The target is a barstar (barnase inhibitor) domain-containing protein from an unclassified Olsenella, possibly a single domain of it: MKKVELRESALGGPEELHALLARELGFPTYYGGNLSALADCLEELAAPTRITLEQDGSRRGDGSWFDRARAVIERSGIQNPTLEVVIHA

The starting binder is a nanobody, numbered sequentially along its chain: QVQLQESGGGLVQPGGSLRLSCAASGSTSSINVMGWYRQAPGKQRELVAAILVYGTTGYADSVKGRFTISRDNAKNTVYLQMNSLKPEDTAVYYCTARLFGEPHDYWGQGTQVTVSS

Modelled complex:
């Protein structure tokens, strides 16, 4: 099981979220760093993967970007059974 | 272990509506995803709709705007409201559940939906 933790308070913005996921999950080098590309890559994951999102109420700037990323990650877990999504809020 | 009991299937005219229900029992606190698949004669099973324990929903393109999945947490029950039904919606509909940390889905017995004049 591949495990990745995304902590809202530790990420300065969407670029850091995309970079972390691309690195940890081995996204292609041409990864575009946007929500559409994220959905595509997560839906194609073949190895068992758990993504845990920690929302502790601490935000670094406009927090709506984390909520949008969360929604995409959750929907990808619906589409791809190998992806398990855990939310700690 | 969860057990899934479907209800609400039947025969309906094109343009009509049906509501499917699926009650879960057993280890329901471990449920991550509940949803519906369907299988028409001669076709493979396909995802219709699903809902995460957190409330996020997903739909197949062919049903978006016509079907709505919802959840009653107090009853451990999910519903599939099917509106504007078409003959191509004819299939056996299966309730499914996926538990945290388990690599497989649980499946109900299926309920027949037939859309025909």
């Amino acid at each position: 099981m591949k495990k990745v933790e995304l902590r809202e308070s530790a990420l300065g913005g969407p670029e850091e979220l995309h970079a972390l996921l691309a690195r940890e999950l081995g996204f292609p080098t041409y990864y575009g760093g946007n929500l559409s590309a994220l959905a595509d890559c997560l839906e194609e994951l073949a190895a068992p993967t758990r993504i845990t999102l920690e929302q502790d109420g601490s935000r670094r700037g406009d927090g709506s970007w984390f909520d949008r990323a969360r929604a995409v990650i959750e929907r990808s877990g619906i589409q791809n059974p190998t992806l398990e999504v855990v939310i700690h809020a | 272990q969860v057990q899934l009991q479907e209800s609400g299937g039947g025969l309906v005219q094109p343009g009509g509506s049906l509501r499917l229900s699926c009650a879960a029992s057993g280890s329901t606190s471990s449920i991550n995803v509940m949803g519906w698949y369907r299988q028409a004669p001669g076709k493979q099973r396909e995802l219709v709709a699903a809902i995460l324990v957190y409330g996020t929903t997903g739909y197949a393109d062919s049903v978006k705007g016509r079907f709505t999945i919802s959840r009653d947490n107090a009853k451990n029950t999910v519903y599939l409201q099917m509106n504007s039904l078409k003959p191509e919606d004819t299939a056996v509909y299966y309730c499914t559940a996926r538990l945290f940390g388990e690599p497989h889905d649980y499946w109900g017995q299926g309920t027949q939906v037939t859309v025909s004049s």

Every structure and outcome here is a prediction, and nothing has been measured.

We begin in the binder's CDR3 with Phe100Pro, and the modelled interaction gets much weaker. Phe100 lies against Glu84 and Val86 on a strand of the target, whereas the proline variant cannot be placed with confidence. Proline removes the aromatic surface and restricts the backbone, which may also disturb the backbone hydrogen bond from neighbouring Gly101 to the target's Glu84. The starting design remains the parent, the best design so far and the one we build on.

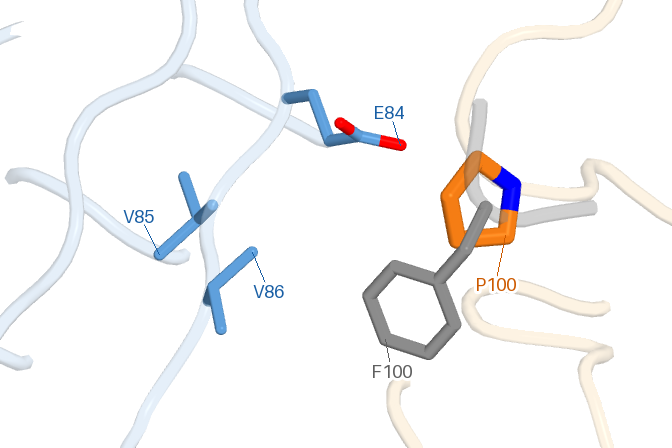
Phe100Pro laid onto the parent's pose near Glu84, Val85 and Val86, with the old side chain gray, the new one orange and target residues blue. These views use one predicted model apiece and draw its polar contacts as dashes; only those that persist from model to model count as bonds in the text.

Leu52Ser, in CDR2, ranks higher. The leucine rests against Glu74 and Ile78 on a target helix, while the serine only grazes them. Less contact does not obviously explain a gain, though a smaller side chain may relieve crowding. Ser52 goes into the parent.

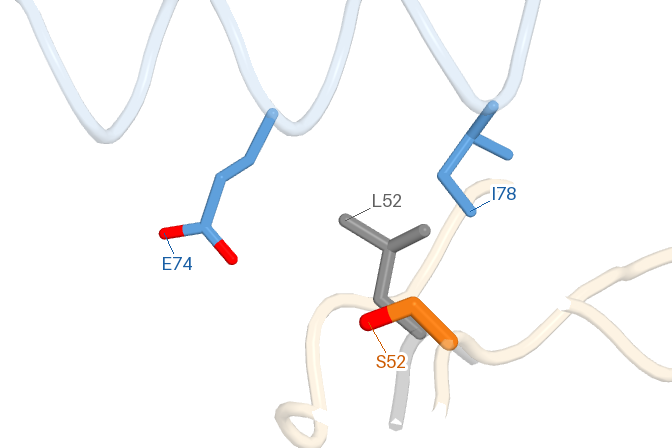
Leu52Ser beside the target's Glu74 and Ile78.

With Thr56Leu, also in CDR2, the modelled interaction gets far weaker. Thr56 hydrogen-bonds to the target's Glu74 and sits against both Glu74 and Arg75. The variant has no reliable placement. Leucine is larger and lacks a hydroxyl, so it is probably a poor partner for this charged part of the helix. We keep threonine.

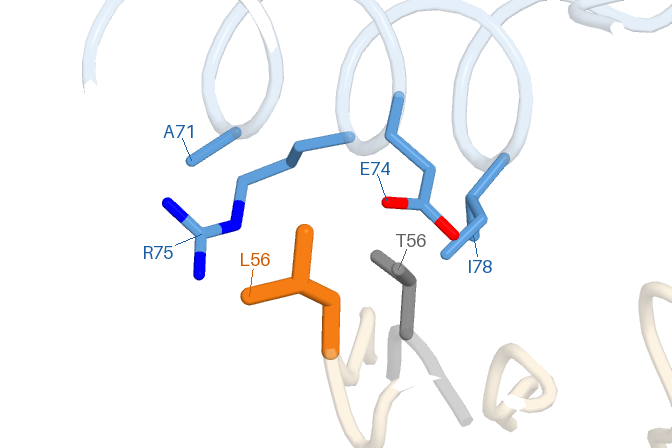
Thr56Leu with the target's Ala71, Glu74, Arg75 and Ile78.

In CDR1, Asn32Tyr makes the modelled interaction stronger. The asparagine only brushes the target's Val85, but tyrosine lies against Glu84 and Val85 and hydrogen-bonds to the Val85 backbone. Other binder residues gain backbone hydrogen bonds too: Tyr54 to Val85, and Arg98 to Ile78 and Asn80. A long aromatic side chain with a polar tip seems well suited to reaching this strand. The parent now carries Ser52 and Tyr32.

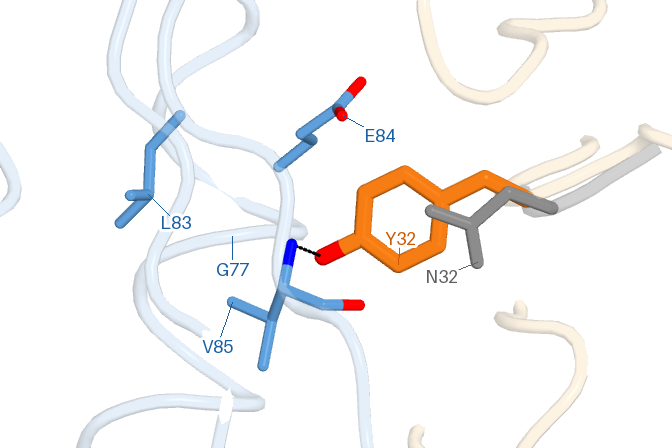
Asn32Tyr among the target's Gly77, Leu83, Glu84 and Val85.

The next round tries Phe100Tyr, which ranks far lower. The ring still covers the target's Glu84 and Val86, and the residue gains a hydrogen bond to the Val85 backbone. But the binder's Tyr32 loses both its packing and its hydrogen bond at Val85, and Tyr54 loses its bond there as well. In this parent, the new bond appears to come at the expense of existing ones, and Phe100 stays.

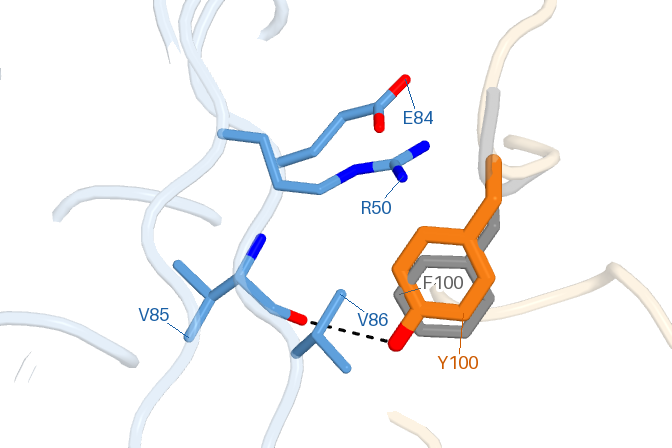
Phe100Tyr near the target's Arg50, Glu84, Val85 and Val86.

Pro103Tyr, further along CDR3, ranks about level with the parent. Proline has no consistent contact with the target, while tyrosine reaches Met1, Pro48, Thr82 and Glu84 and hydrogen-bonds to Glu84. So a large ring can reach another patch from here, though the contacts do not tell us why that brings no gain. The parent is unchanged.

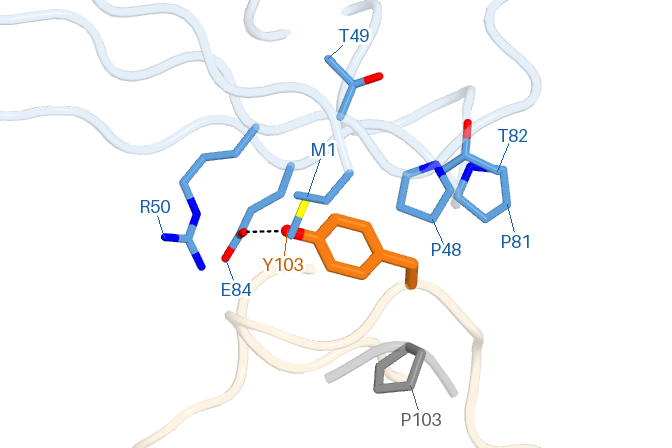
Pro103Tyr with the target's Met1, Pro48, Thr49, Arg50, Pro81, Thr82 and Glu84.

Now take Gly58Ala/Phe100Tyr/Pro103Tyr together: the modelled interaction gets weaker. Ala58 in CDR2 only skims the target's Ile78 and Gln79, as glycine does. Tyr100 keeps the contacts with Glu84 and Val86, and Tyr103 again reaches the patch around Met1 and bonds to Glu84. Meanwhile, the binder's Tyr54 loses its backbone hydrogen bond to Val85, and Arg98 loses those to Asn80 and Pro81. These losses may matter, but we cannot assign them to one substitution. None of the three is kept.

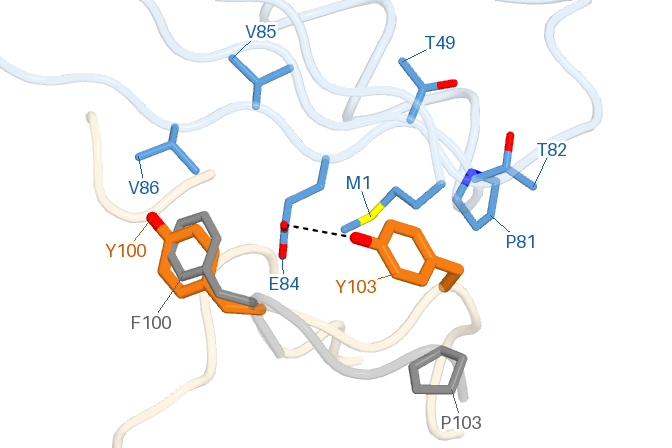
Phe100Tyr and Pro103Tyr near the target's Met1, Thr49, Pro81, Thr82, Glu84, Val85 and Val86.

A related combination, Val33Ile/Phe100Tyr/Pro103Tyr, ranks much lower than the parent. Ile33 in CDR1 meets the target's Ile78 as valine does, and Tyr100 stays against Glu84 and Val86, but Tyr103 reaches only Met1 and Pro48. As with Phe100Tyr alone, the binder's Tyr32 and Tyr54 let go of Val85, which is a plausible source of the drop. We set this combination aside.

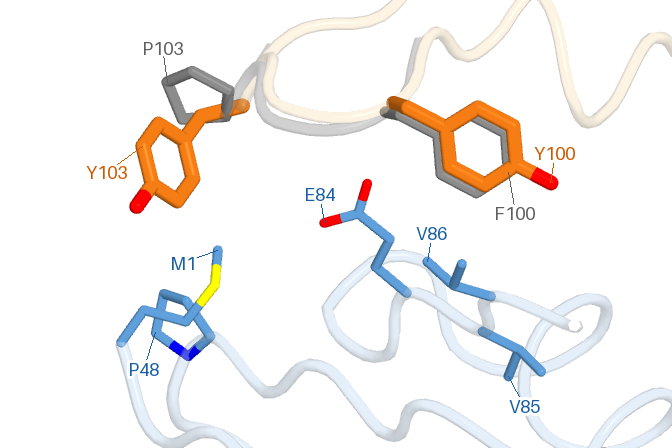
Phe100Tyr and Pro103Tyr with the target's Met1, Pro48, Glu84, Val85 and Val86.

Val33Ile on its own leaves the modelled interaction far weaker. The side chain still touches the target's Ile78, but the binder shifts its position. Its Tyr32 leaves Glu84 and Val85, settling against Glu74 and Ile87 and hydrogen-bonding to Glu74. The likely reading is that the fit at Ile78 is too close for even one extra carbon. Valine stays.

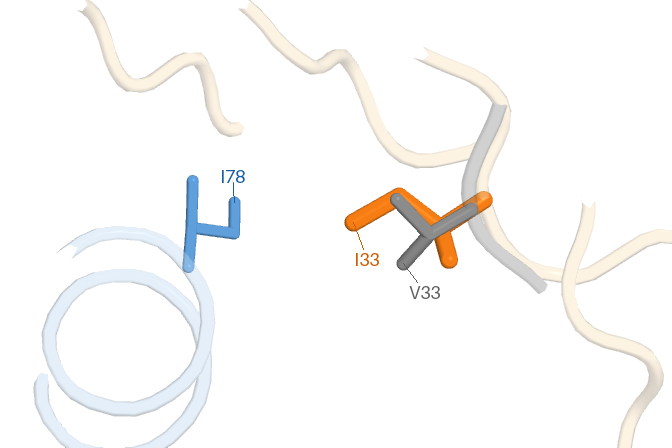
Val33Ile beside the target's Ile78, with the parent laid onto the variant's pose.

With Phe100Tyr/Pro103Phe/Asp105Leu, all in CDR3, the modelled interaction gets stronger. Tyr100 lies across the target's Glu84, Val85 and Val86 and hydrogen-bonds to the Val85 backbone, and this time the binder's Tyr32 holds its place. Phe103 covers Met1, Pro48, Thr82 and Glu84, a partly nonpolar patch that should suit its ring. Position 105 has no consistent contact before or after. Elsewhere, the binder's Thr56 gains contact with Ile78, while the backbone hydrogen bonds from Tyr54 to Val85 and from Arg98 to Ile78 disappear.

Notice that Phe100Tyr ranks far lower alone, so its effect seems to depend on its neighbours. Having Tyr32 and Tyr100 on the strand together may be what helps, but no single substitution can take the credit. All three enter the parent.

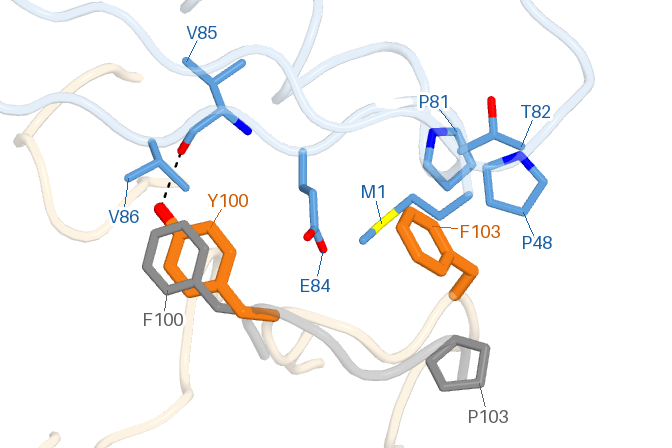
Phe100Tyr and Pro103Phe against the target's Met1, Pro48, Pro81, Thr82, Glu84, Val85 and Val86.

Arg98Tyr, in CDR3, ranks below this new parent. The arginine rests against the target's Pro81 and hydrogen-bonds to the backbone of Gly77, Asn80, Pro81 and Leu83, where the helix runs through a loop into the strand. Tyrosine instead contacts and bonds to Glu84. The binder's Tyr32 gains contact with Gly77, but Thr56 loses Ile78, and Lys64 comes near the target's Arg75, pairing two positive charges. One hydroxyl probably cannot replace a guanidinium group, which can donate to several backbone carbonyls at once. We retain arginine.

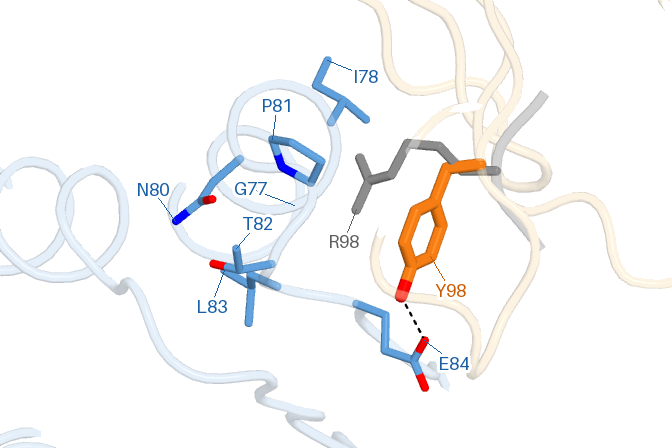
Arg98Tyr with the target's Gly77, Ile78, Asn80, Pro81, Thr82, Leu83 and Glu84.

Back in CDR2, Thr56Lys ranks far lower. Threonine here bonds to the target's Glu74 and sits against Glu74 and Ile78, and with lysine no dependable pose emerges. You might expect lysine to pair with the glutamate, but it is long, and the target's Arg75 is next door. Taken with the leucine result, this suggests the site prefers a short hydrogen-bonding side chain. Thr56 remains.

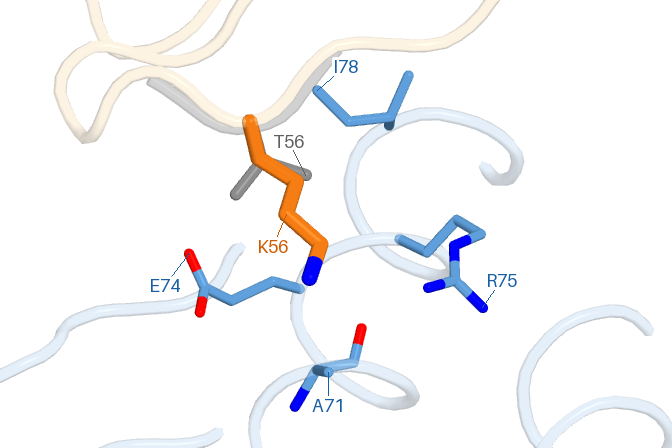
Thr56Lys laid onto the parent's pose near the target's Ala71, Glu74, Arg75 and Ile78.

Tyr32Asn restores the original CDR1 residue, and the modelled interaction gets much weaker. Asparagine makes only glancing contact with the target's Glu84 and Val85 and loses tyrosine's backbone hydrogen bond. The binder's Tyr100 also loses its packing and bond at Val85, so in this parent the two tyrosines seem to support each other. The reversal is dropped.

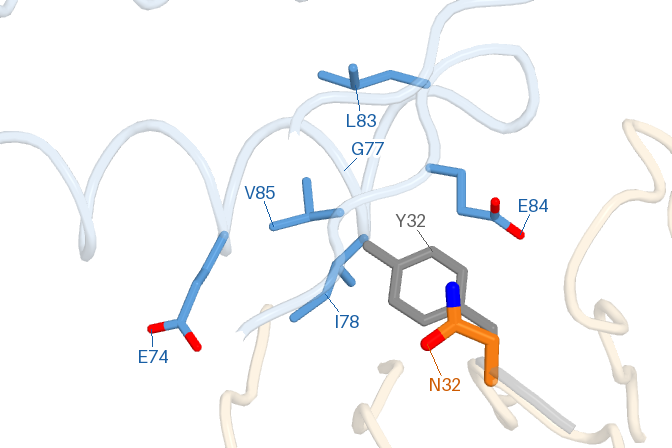
Tyr32Asn among the target's Glu74, Gly77, Ile78, Leu83, Glu84 and Val85.

Tyr32Glu ranks far below the parent. Glutamate keeps a hydrogen bond to the target's Val85 backbone and still touches Glu84, but it gives up the packing against Val85 and puts a negative charge beside Glu84. The binder's Tyr100 again comes away from Val85. A hydrogen bond alone is apparently not enough here, and repulsion may add to the cost of losing the ring. We stay with tyrosine.

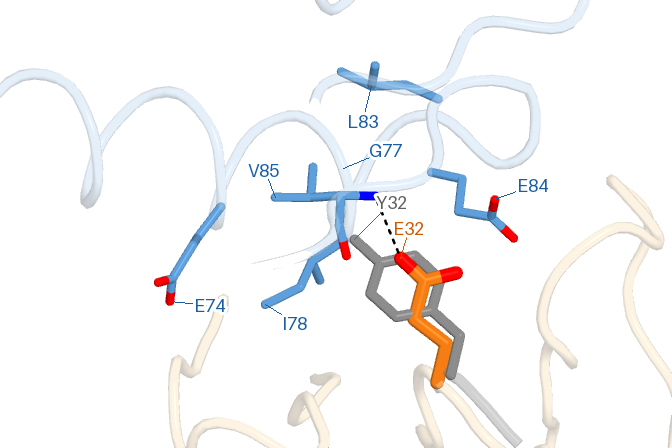
Tyr32Glu with the target's Glu74, Gly77, Ile78, Leu83, Glu84 and Val85.

After Leu99Phe, in CDR3, the modelled interaction is essentially unchanged. Both side chains merely brush the target's Glu84, so the ring presumably has little to work with. The parent keeps leucine.

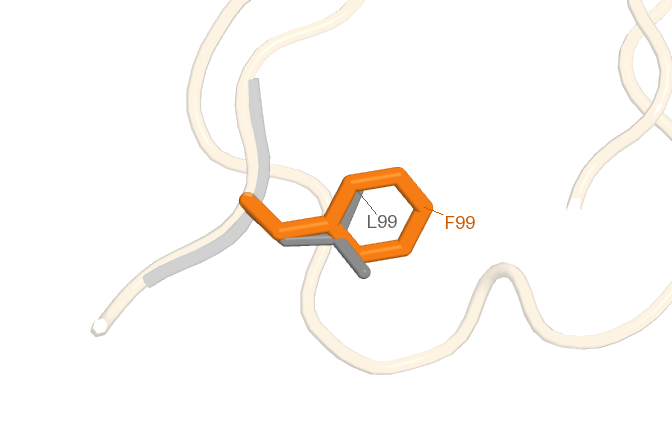
Leu99Phe, with no target residue close enough to be drawn.

For Arg98Pro, the ranking is far lower. The binder can no longer be positioned with confidence. Proline offers no donors to replace arginine's hydrogen bonds to the target backbone between Gly77 and Leu83, and it may distort the base of CDR3. Together with the tyrosine result, this points to Arg98 as an anchor, and it stays.

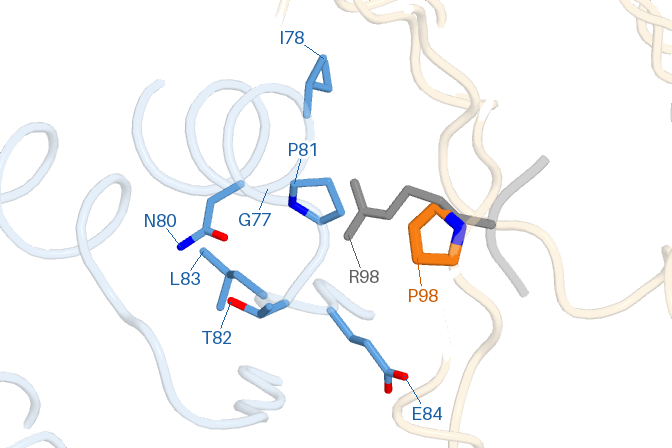
Arg98Pro near the target's Gly77, Ile78, Asn80, Pro81, Thr82, Leu83 and Glu84.

The modelled interaction gets much weaker with Tyr100Asn. Where tyrosine spans the target's Glu84, Val85 and Val86 and bonds to the backbone, asparagine only grazes Glu84. The binder's Ser52 gains contact with Ile78, apparently with little benefit. Like proline earlier, asparagine lacks the broad ring that this strand seems to favor. Tyr100 is retained.

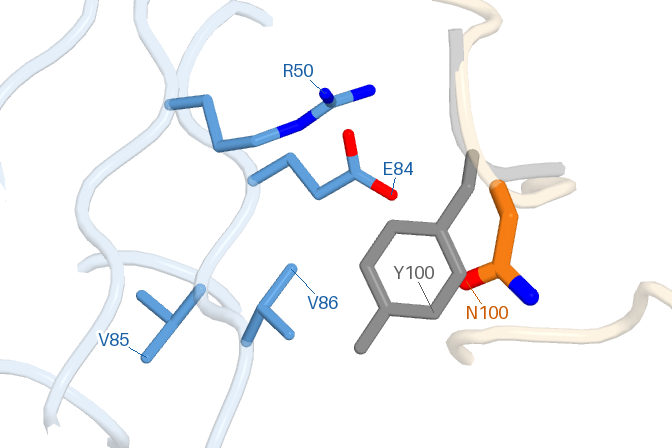
Tyr100Asn beside the target's Arg50, Glu84, Val85 and Val86.

Tyr32Thr ranks much lower than the parent. Threonine has a hydroxyl but is probably too short to reach the strand, and it makes no consistent target contact. The binder's Val33 loses Ile78, its Tyr100 trades Val85 for packing and a hydrogen bond at Arg50, and its framework residue Leu47 meets Gln79. Tyr32 thus appears to help hold its neighbours in position, and we keep it.

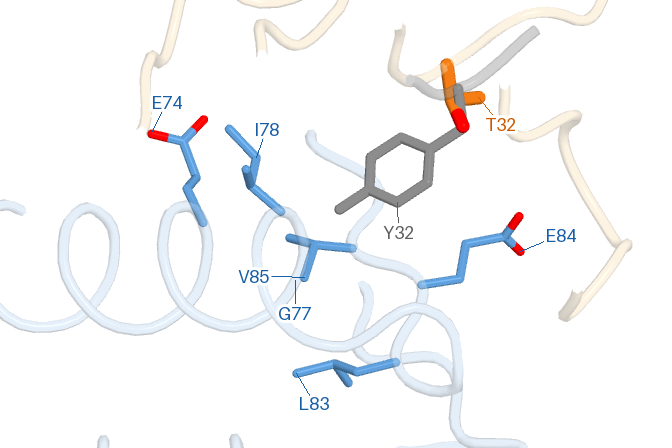
Tyr32Thr with the target's Glu74, Gly77, Ile78, Leu83, Glu84 and Val85.

The best design overall carries Asn32Tyr/Leu52Ser/Phe100Tyr/Pro103Phe/Asp105Leu. It ranks far higher than the starting nanobody, and its interface is predicted with confidence.

Its sequence is: QVQLQESGGGLVQPGGSLRLSCAASGSTSSIYVMGWYRQAPGKQRELVAAISVYGTTGYADSVKGRFTISRDNAKNTVYLQMNSLKPEDTAVYYCTARLYGEFHLYWGQGTQVTVSS

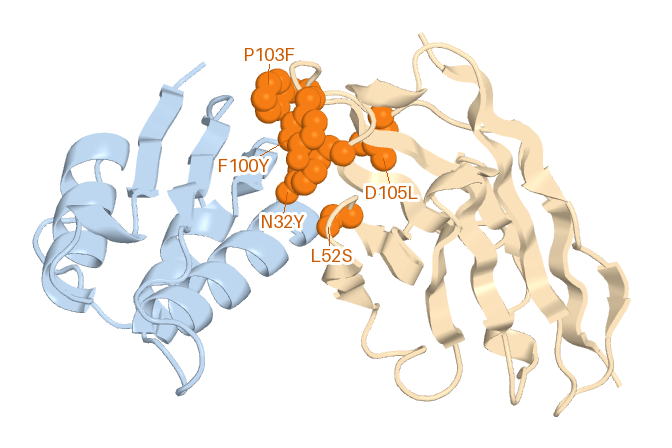
The whole final complex, with the target pale blue, the binder pale orange and the side chains that differ from the start as orange spheres.

So what does this target want from a binder? Along its strand from Glu84 to Ile87, the predictions favor aromatic side chains that cover the surface and hydrogen-bond to the backbone. The binder's Tyr32 and Tyr100 do this at Val85 and Tyr54 at Ile87, while Gly101 adds a backbone bond to Glu84. Tyr100 is favored only together with Phe103 and Leu105. Phe103 covers the patch around the target's Met1 and Pro48, though its individual contribution is unresolved.

At the loop after the target's helix, the predictions favor arginine at binder position 98, bonding to the backbone. Against the helix itself, they favor compact side chains: Thr56 bonded to Glu74, Val33 against Ile78, and serine over leucine at 52.

They disfavor proline at binder positions 98 and 100, larger side chains at 33 and 56, losing the ring at 32 or 100, and a negative charge at 32 beside the target's Glu84. Above all, they favor substitutions that leave the binder's Tyr32 seated against the target's Val85, since new contacts elsewhere never make up for displacing it in these rounds.